The target is a mobilization protein, or possibly one domain of it. Its binding site was a helical surface on which hydrophobic and aromatic side chains lay among charged ones, mostly basic.

Target sequence: MDIELLHIKCKESTRKAFNEYKRQVDVRLFPFDKGLHENLKAQMFQDIGMSVTKYFVNNYSLSLEQLKYLDNTLNEYKMLAGKTADNYSKRHFNI

The starting binder was a 125-residue nanobody: DVQLVESGGGLVNPGGSLRLSCAASGRSFSKRVMGWFRQAPGKEREFVVAISSDGSTKDAVSLEGRFTISRDNAKNTVYLQINSLRPEDTAVYYCASSDESTPYMFPDEYYFDYWGQGTLVTVSS

In silico complex, binder last:
Amino acid sequence: MDIELLHIKCKESTRKAFNEYKRQVDVRLFPFDKGLHENLKAQMFQDIGMSVTKYFVNNYSLSLEQLKYLDNTLNEYKMLAGKTADNYSKRHFNI
Amino acid sequence: DVQLVESGGGLVNPGGSLRLSCAASGRSFSKRVMGWFRQAPGKEREFVVAISSDGSTKDAVSLEGRFTISRDNAKNTVYLQINSLRPEDTAVYYCASSDESTPYMFPDEYYFDYWGQGTLVTVSS
């Protein structure tokens, strides 16, 4: 498994997921609150995980060790995305 | 509790160079991602360059490598070297810092947790 490519795909997916988070906040039908924020964060985590995992499973035969590395790396990018969304929420909505 | 103070801004001629400094307070400076952003009048804040804890850097491609970041962990200070200055580089330059929990650099303003008040760079036309 190409580690450099893994980080490239994770960064692309994180950017795309955070852009979708911002778009959903912008077009919301209800007041932005902590509940909506947490729901949108959960959607980011799912989107990042699904897009990267699907790419590598479809294009590589991954060992158990490589799957563990992939999962650990994904969790770190999900934490990065969550922090980024938390900072957005705090700056614009104080939540 | 991180505080960031930029300095070194001023008026410069086109083609000149300028070095900005950002003094950081607080613990764990060496573990943080440090970055520079800028905001020109009437424009949105934009990413300029950042440096991770391991010294890896990422710059904005549109700036053609004219902006170089460095850090001095002993002095808790980050620097921005600006070369070949152009009138469009006129902006308030902001120093920014992550907290220590995020190991990967993400060149987005919402990634950064702490911000300085900015230092003005004016390039005469």

Residues are numbered sequentially along each chain, not by an antibody scheme. All structures and binding effects described here were computed, not measured.

The starting design engaged the site through CDR3, with contacts running from target H7 and E76, past R15 and F18, to R91 and H92. Each mutant was built on the running best, initially this design. All mutations are in the binder.

Y110W enlarged a CDR3 tyrosine that lay against target F18, Y88, R91 and H92, hydrogen-bonded to H92, and made a backbone hydrogen bond to N87. Computed against the running best, it was negative for binding and was dropped. No reliable pose emerged, but the indole may have been too bulky or unable to reproduce the tyrosine's hydrogen bonding.

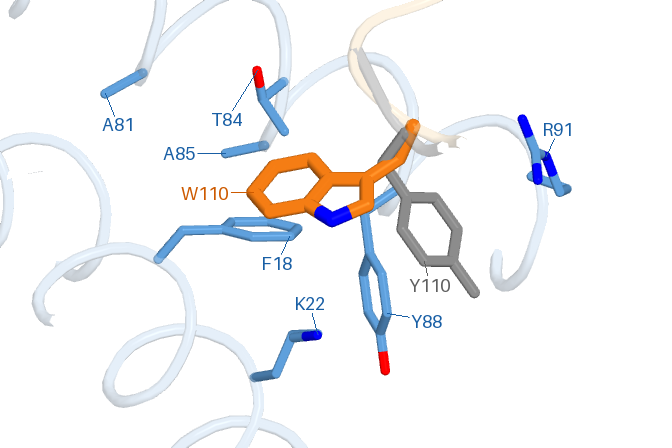
Y110W overlaid on the earlier pose near target F18, Y88 and R91, with the old side chain gray, the new one orange and target residues blue. Here and below, any dashes link polar atoms that lie close in one sampled model; a bond that most other predictions lack is treated as absent in the text.

Y110F removed only the hydroxyl from that tyrosine, the likely partner of target H92. Predicted binding moved sharply downward, and the tyrosine stayed. The mutant could not be placed with confidence, though so small a chemical change suggests that the hydroxyl mattered.

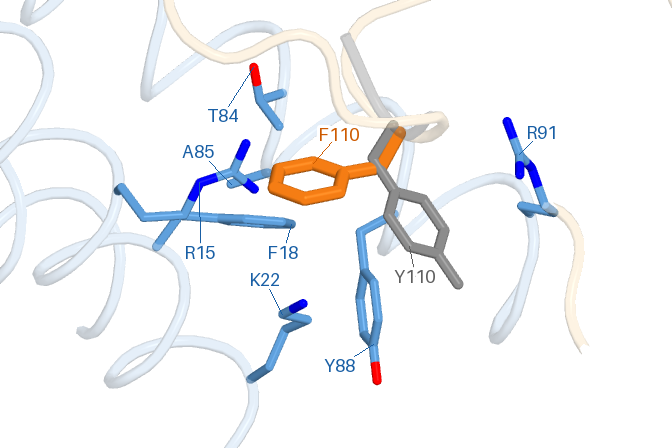
Y110F overlaid on the earlier pose near target F18, Y88 and R91.

F106R put a positive charge in place of a CDR3 ring that rested on target T14, R15 and T84. The mutant's predicted affinity decreased greatly, and it was discarded. Its pose was uncertain; losing the ring and bringing a cation near R15 could both have hurt.

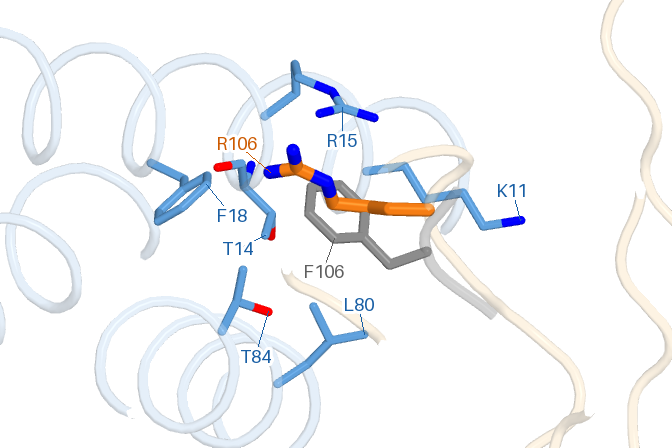
F106R overlaid on the earlier pose near target T14, R15 and T84.

F106Y kept the ring at those same target residues and added a hydroxyl. Modelled binding worsened, so phenylalanine remained. With no dependable pose, one can only suppose that the extra polar group was poorly accommodated.

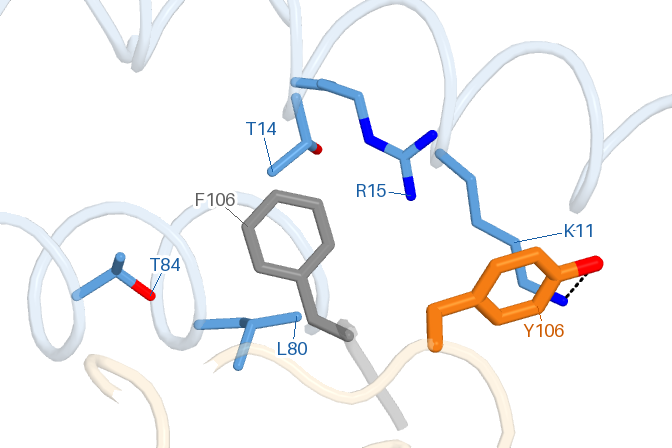
F106Y near target T14, R15 and T84.

F106E offered an acid where the ring met target R15. Relative to the running best, predicted affinity fell, and the mutant was set aside. No convincing pose was found. Opposite charge apparently could not substitute for the ring's packing.

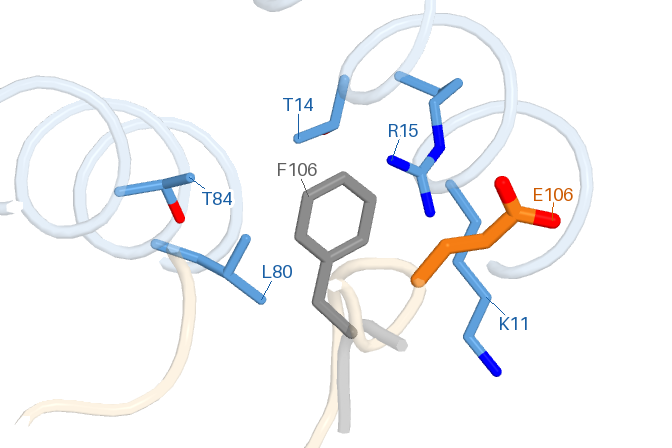
F106E overlaid on the earlier pose near target T14, R15 and T84.

Y104M replaced a CDR3 tyrosine that contacted target H7, E76 and Y77 and hydrogen-bonded to E76. The computed effect on binding was negative, leaving the starting design in place. The pose was unresolved, but flexible methionine may have fitted this patch less well.

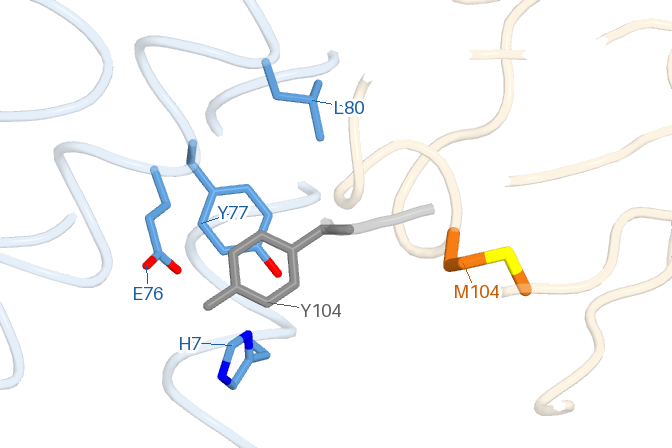
Y104M overlaid on the earlier pose near target H7, E76 and Y77.

D108I exchanged a CDR3 aspartate, which sat against target R15 and F18 and formed a salt bridge with R15, for a hydrophobic residue. The predicted direction for binding was downward, and aspartate was retained. No trustworthy pose was available, though isoleucine could not have supplied the salt bridge, a plausible cause.

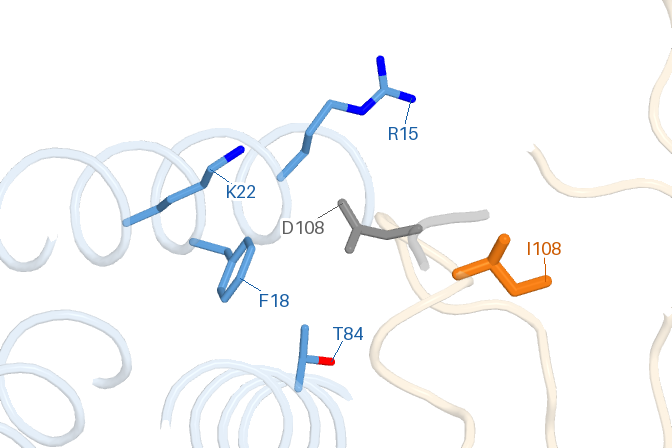
D108I near target R15, F18 and K22.

E100V changed a CDR3 glutamate that had no consistent target contact. Predicted affinity increased, and this mutant became the running best. V100 settled against target K83, while binder Y110 gained contact with T84. Lysine has a long hydrocarbon stem beneath its charge, which probably gave valine a useful surface.

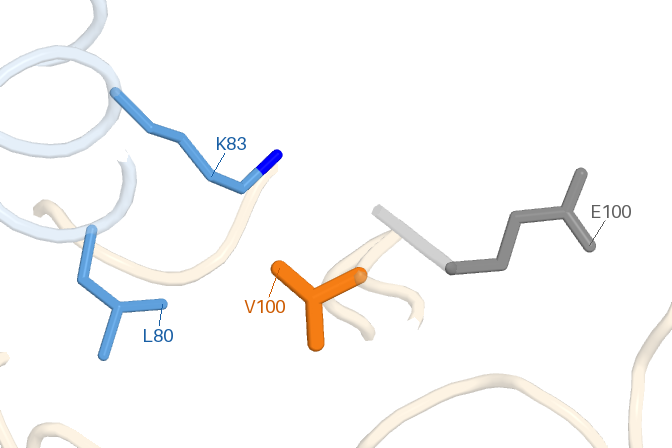
E100V near target L80 and K83.

Y111F took the hydroxyl off a CDR3 ring that now touched target L80 and K83. Modelled binding improved, and the mutation was carried forward with E100V. F111 kept both partners, and binder D99 gained a backbone hydrogen bond to K83. A leucine and a lysine stem likely suited the less polar ring.

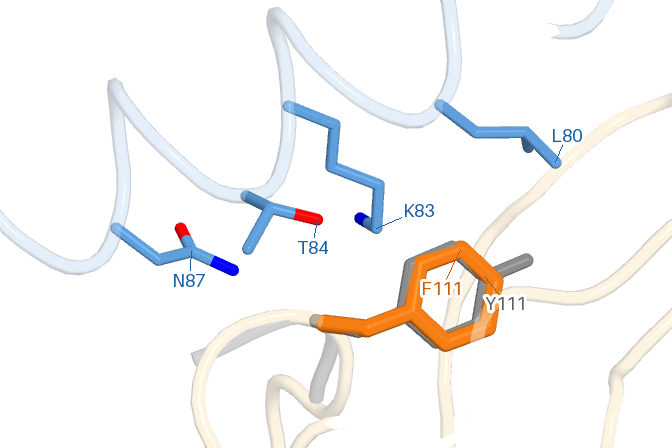
Y111F near target L80, K83, T84 and N87.

Y110D put a short acid in place of the tyrosine spanning target F18, T84, Y88, R91 and H92. Predicted affinity fell far below the running best, and the mutant was rejected. D110 kept the backbone bond to N87 and contact with Y88, and formed a salt bridge with R91, but no longer reached F18, T84 or H92. Binder E109 lost its own bridge to R91, and binder D108 stopped packing against R15 and F18. Together, the substitutions at 110 suggested a need for both tyrosine's shape and its hydroxyl.

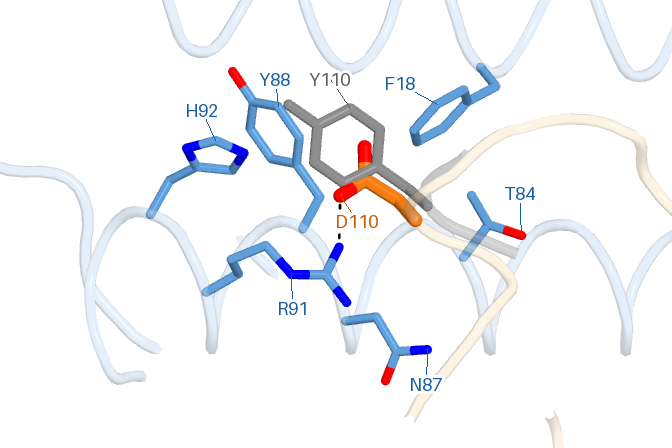
Y110D near target F18, N87, Y88, R91 and H92.

F106I substituted a branched aliphatic side chain for the ring, which by now touched target F18 as well as T14, R15 and T84. Computed against the running best, it was unfavorable for binding and was not kept. I106 contacted only T14 and L80. Binder V100 also reached L80, but target R15 lost its backbone hydrogen bond with binder P107 and its packing and salt bridge with binder D108. The ring may have helped hold R15 against the loop.

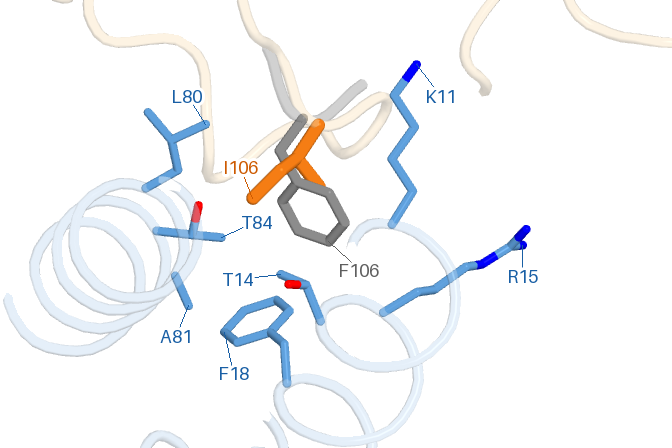
F106I near target T14, R15, F18 and L80.

F106V placed a still smaller branched residue at the same contact with target T14, R15, F18 and T84. Predicted binding dropped steeply, and F106 again stayed. Like isoleucine, valine touched T14 and L80, and the same R15 interactions disappeared. Binder D108 paired with target K22 instead, apparently without making up the loss. Hydrophobicity alone seemed insufficient here.

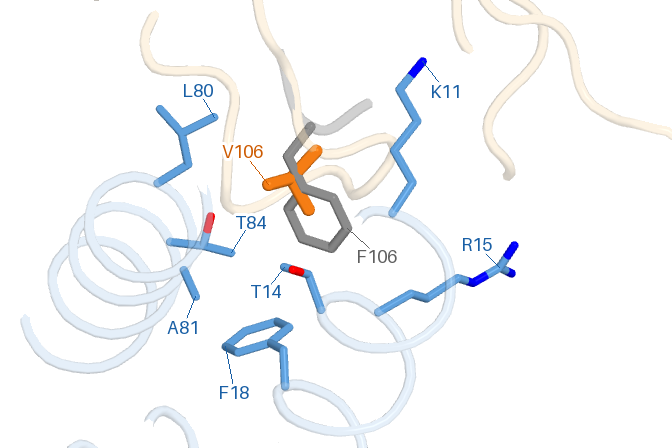
F106V near target T14, R15, F18 and L80.

Y104L replaced a tyrosine that, in the running best, lay against target H7 and E76 without its original hydrogen bond. Predicted affinity increased, and the mutation joined E100V+Y111F. L104 touched H7, E76 and also Y77. Its compact, branched shape may have fitted better than either tyrosine or methionine, although methionine had been tested in an earlier background.

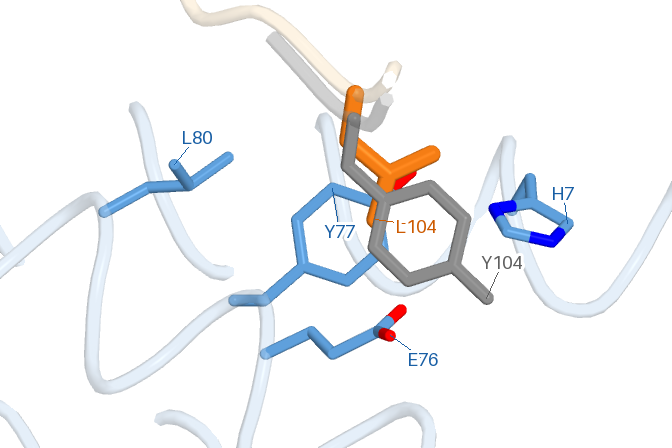
Y104L near target H7, E76 and Y77.

P107W introduced a large ring at a CDR3 proline that only grazed target R15. Modelled binding worsened greatly, and proline was kept. W107 found no stable partner. Binder L104 shifted from target H7 toward L80, binder F106 lost F18, and binder D99 lost its backbone bond to K83. These scattered changes suggested that proline had been maintaining the loop's shape.

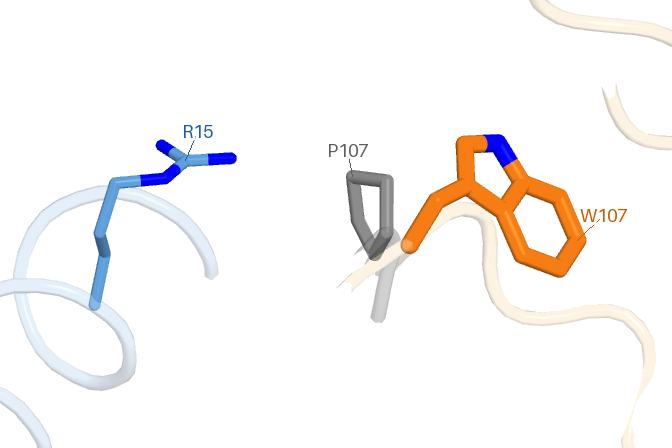
P107W near target R15.

F106N put a small amide where the ring met target T14, R15, F18 and T84. Affinity relative to the running best was predicted to fall sharply, and the mutant was discarded. It had no well-defined pose. As with the other replacements here, the likely problem was the absence of a flat, wholly nonpolar ring.

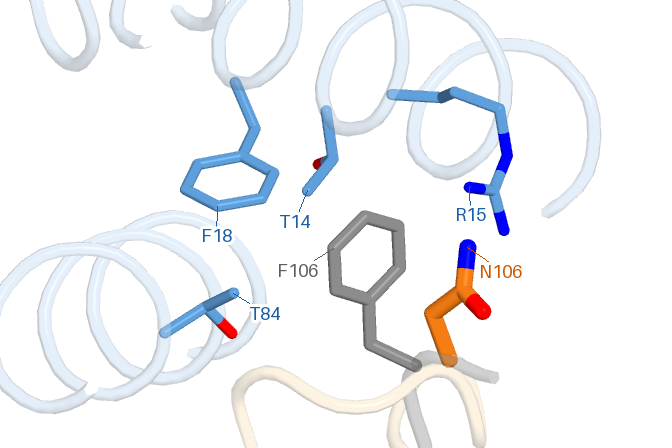
F106N overlaid on the earlier pose near target T14, R15, F18 and T84.

V33I slightly enlarged a CDR1 residue that made no lasting contact with the target. The computed effect on binding was essentially flat, and the running best was unchanged. I33 also stayed out of contact, which probably explained the indifference.

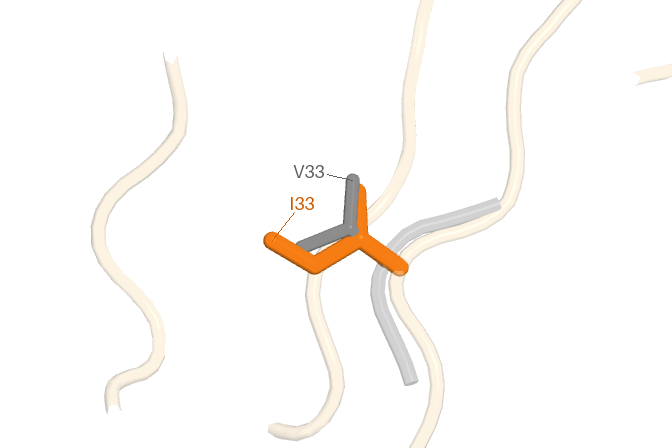
V33I, with no target residue close enough to be drawn.

K58D reversed the charge of a CDR2 lysine that had no regular target partner. Predicted binding moved upward, and the mutation was adopted. D58 formed a salt bridge with target K11. It likely helped by turning a possible repulsion into an attraction and adding a contact outside CDR3.

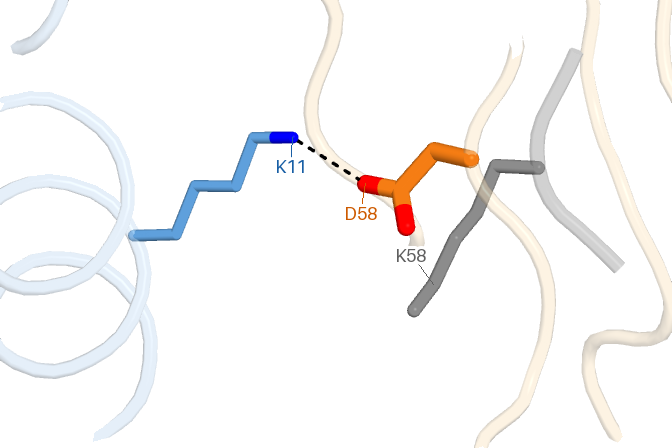
K58D near target K11.

The best design overall was K58D+E100V+Y104L+Y111F. Its predicted binding was far better than that of the start, and its interface was modelled with confidence.

Final sequence: DVQLVESGGGLVNPGGSLRLSCAASGRSFSKRVMGWFRQAPGKEREFVVAISSDGSTDDAVSLEGRFTISRDNAKNTVYLQINSLRPEDTAVYYCASSDVSTPLMFPDEYFFDYWGQGTLVTVSS

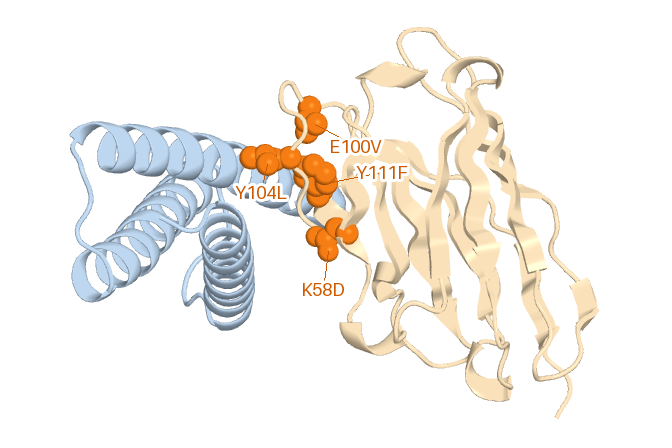
The final complex, with the target pale blue, the binder pale orange and side chains that differ from the start shown as orange spheres.

For this target, the predictions favored an interface carried by binder F106 and Y110. Position 106 needed phenylalanine against target T14, R15, F18, L80 and T84. Position 110 needed tyrosine, lying across F18, T84, Y88 and R91 and hydrogen-bonding to H92. Between them, proline at 107 appeared to shape the loop, and aspartate at 108 paired with R15.

Around that core, the predictions favored nonpolar side chains: valine at 100 against target K83, phenylalanine at 111 against L80 and K83, and leucine at 104 against H7, E76 and Y77. Aspartate at 58 suited target K11, and binder D113 kept its bonds to K83 and N87, though it was never varied. The changes to avoid were replacing either central ring, even with a close relative or an acid facing an arginine, putting bulk in place of P107, removing the charge at 108, and using methionine at 104.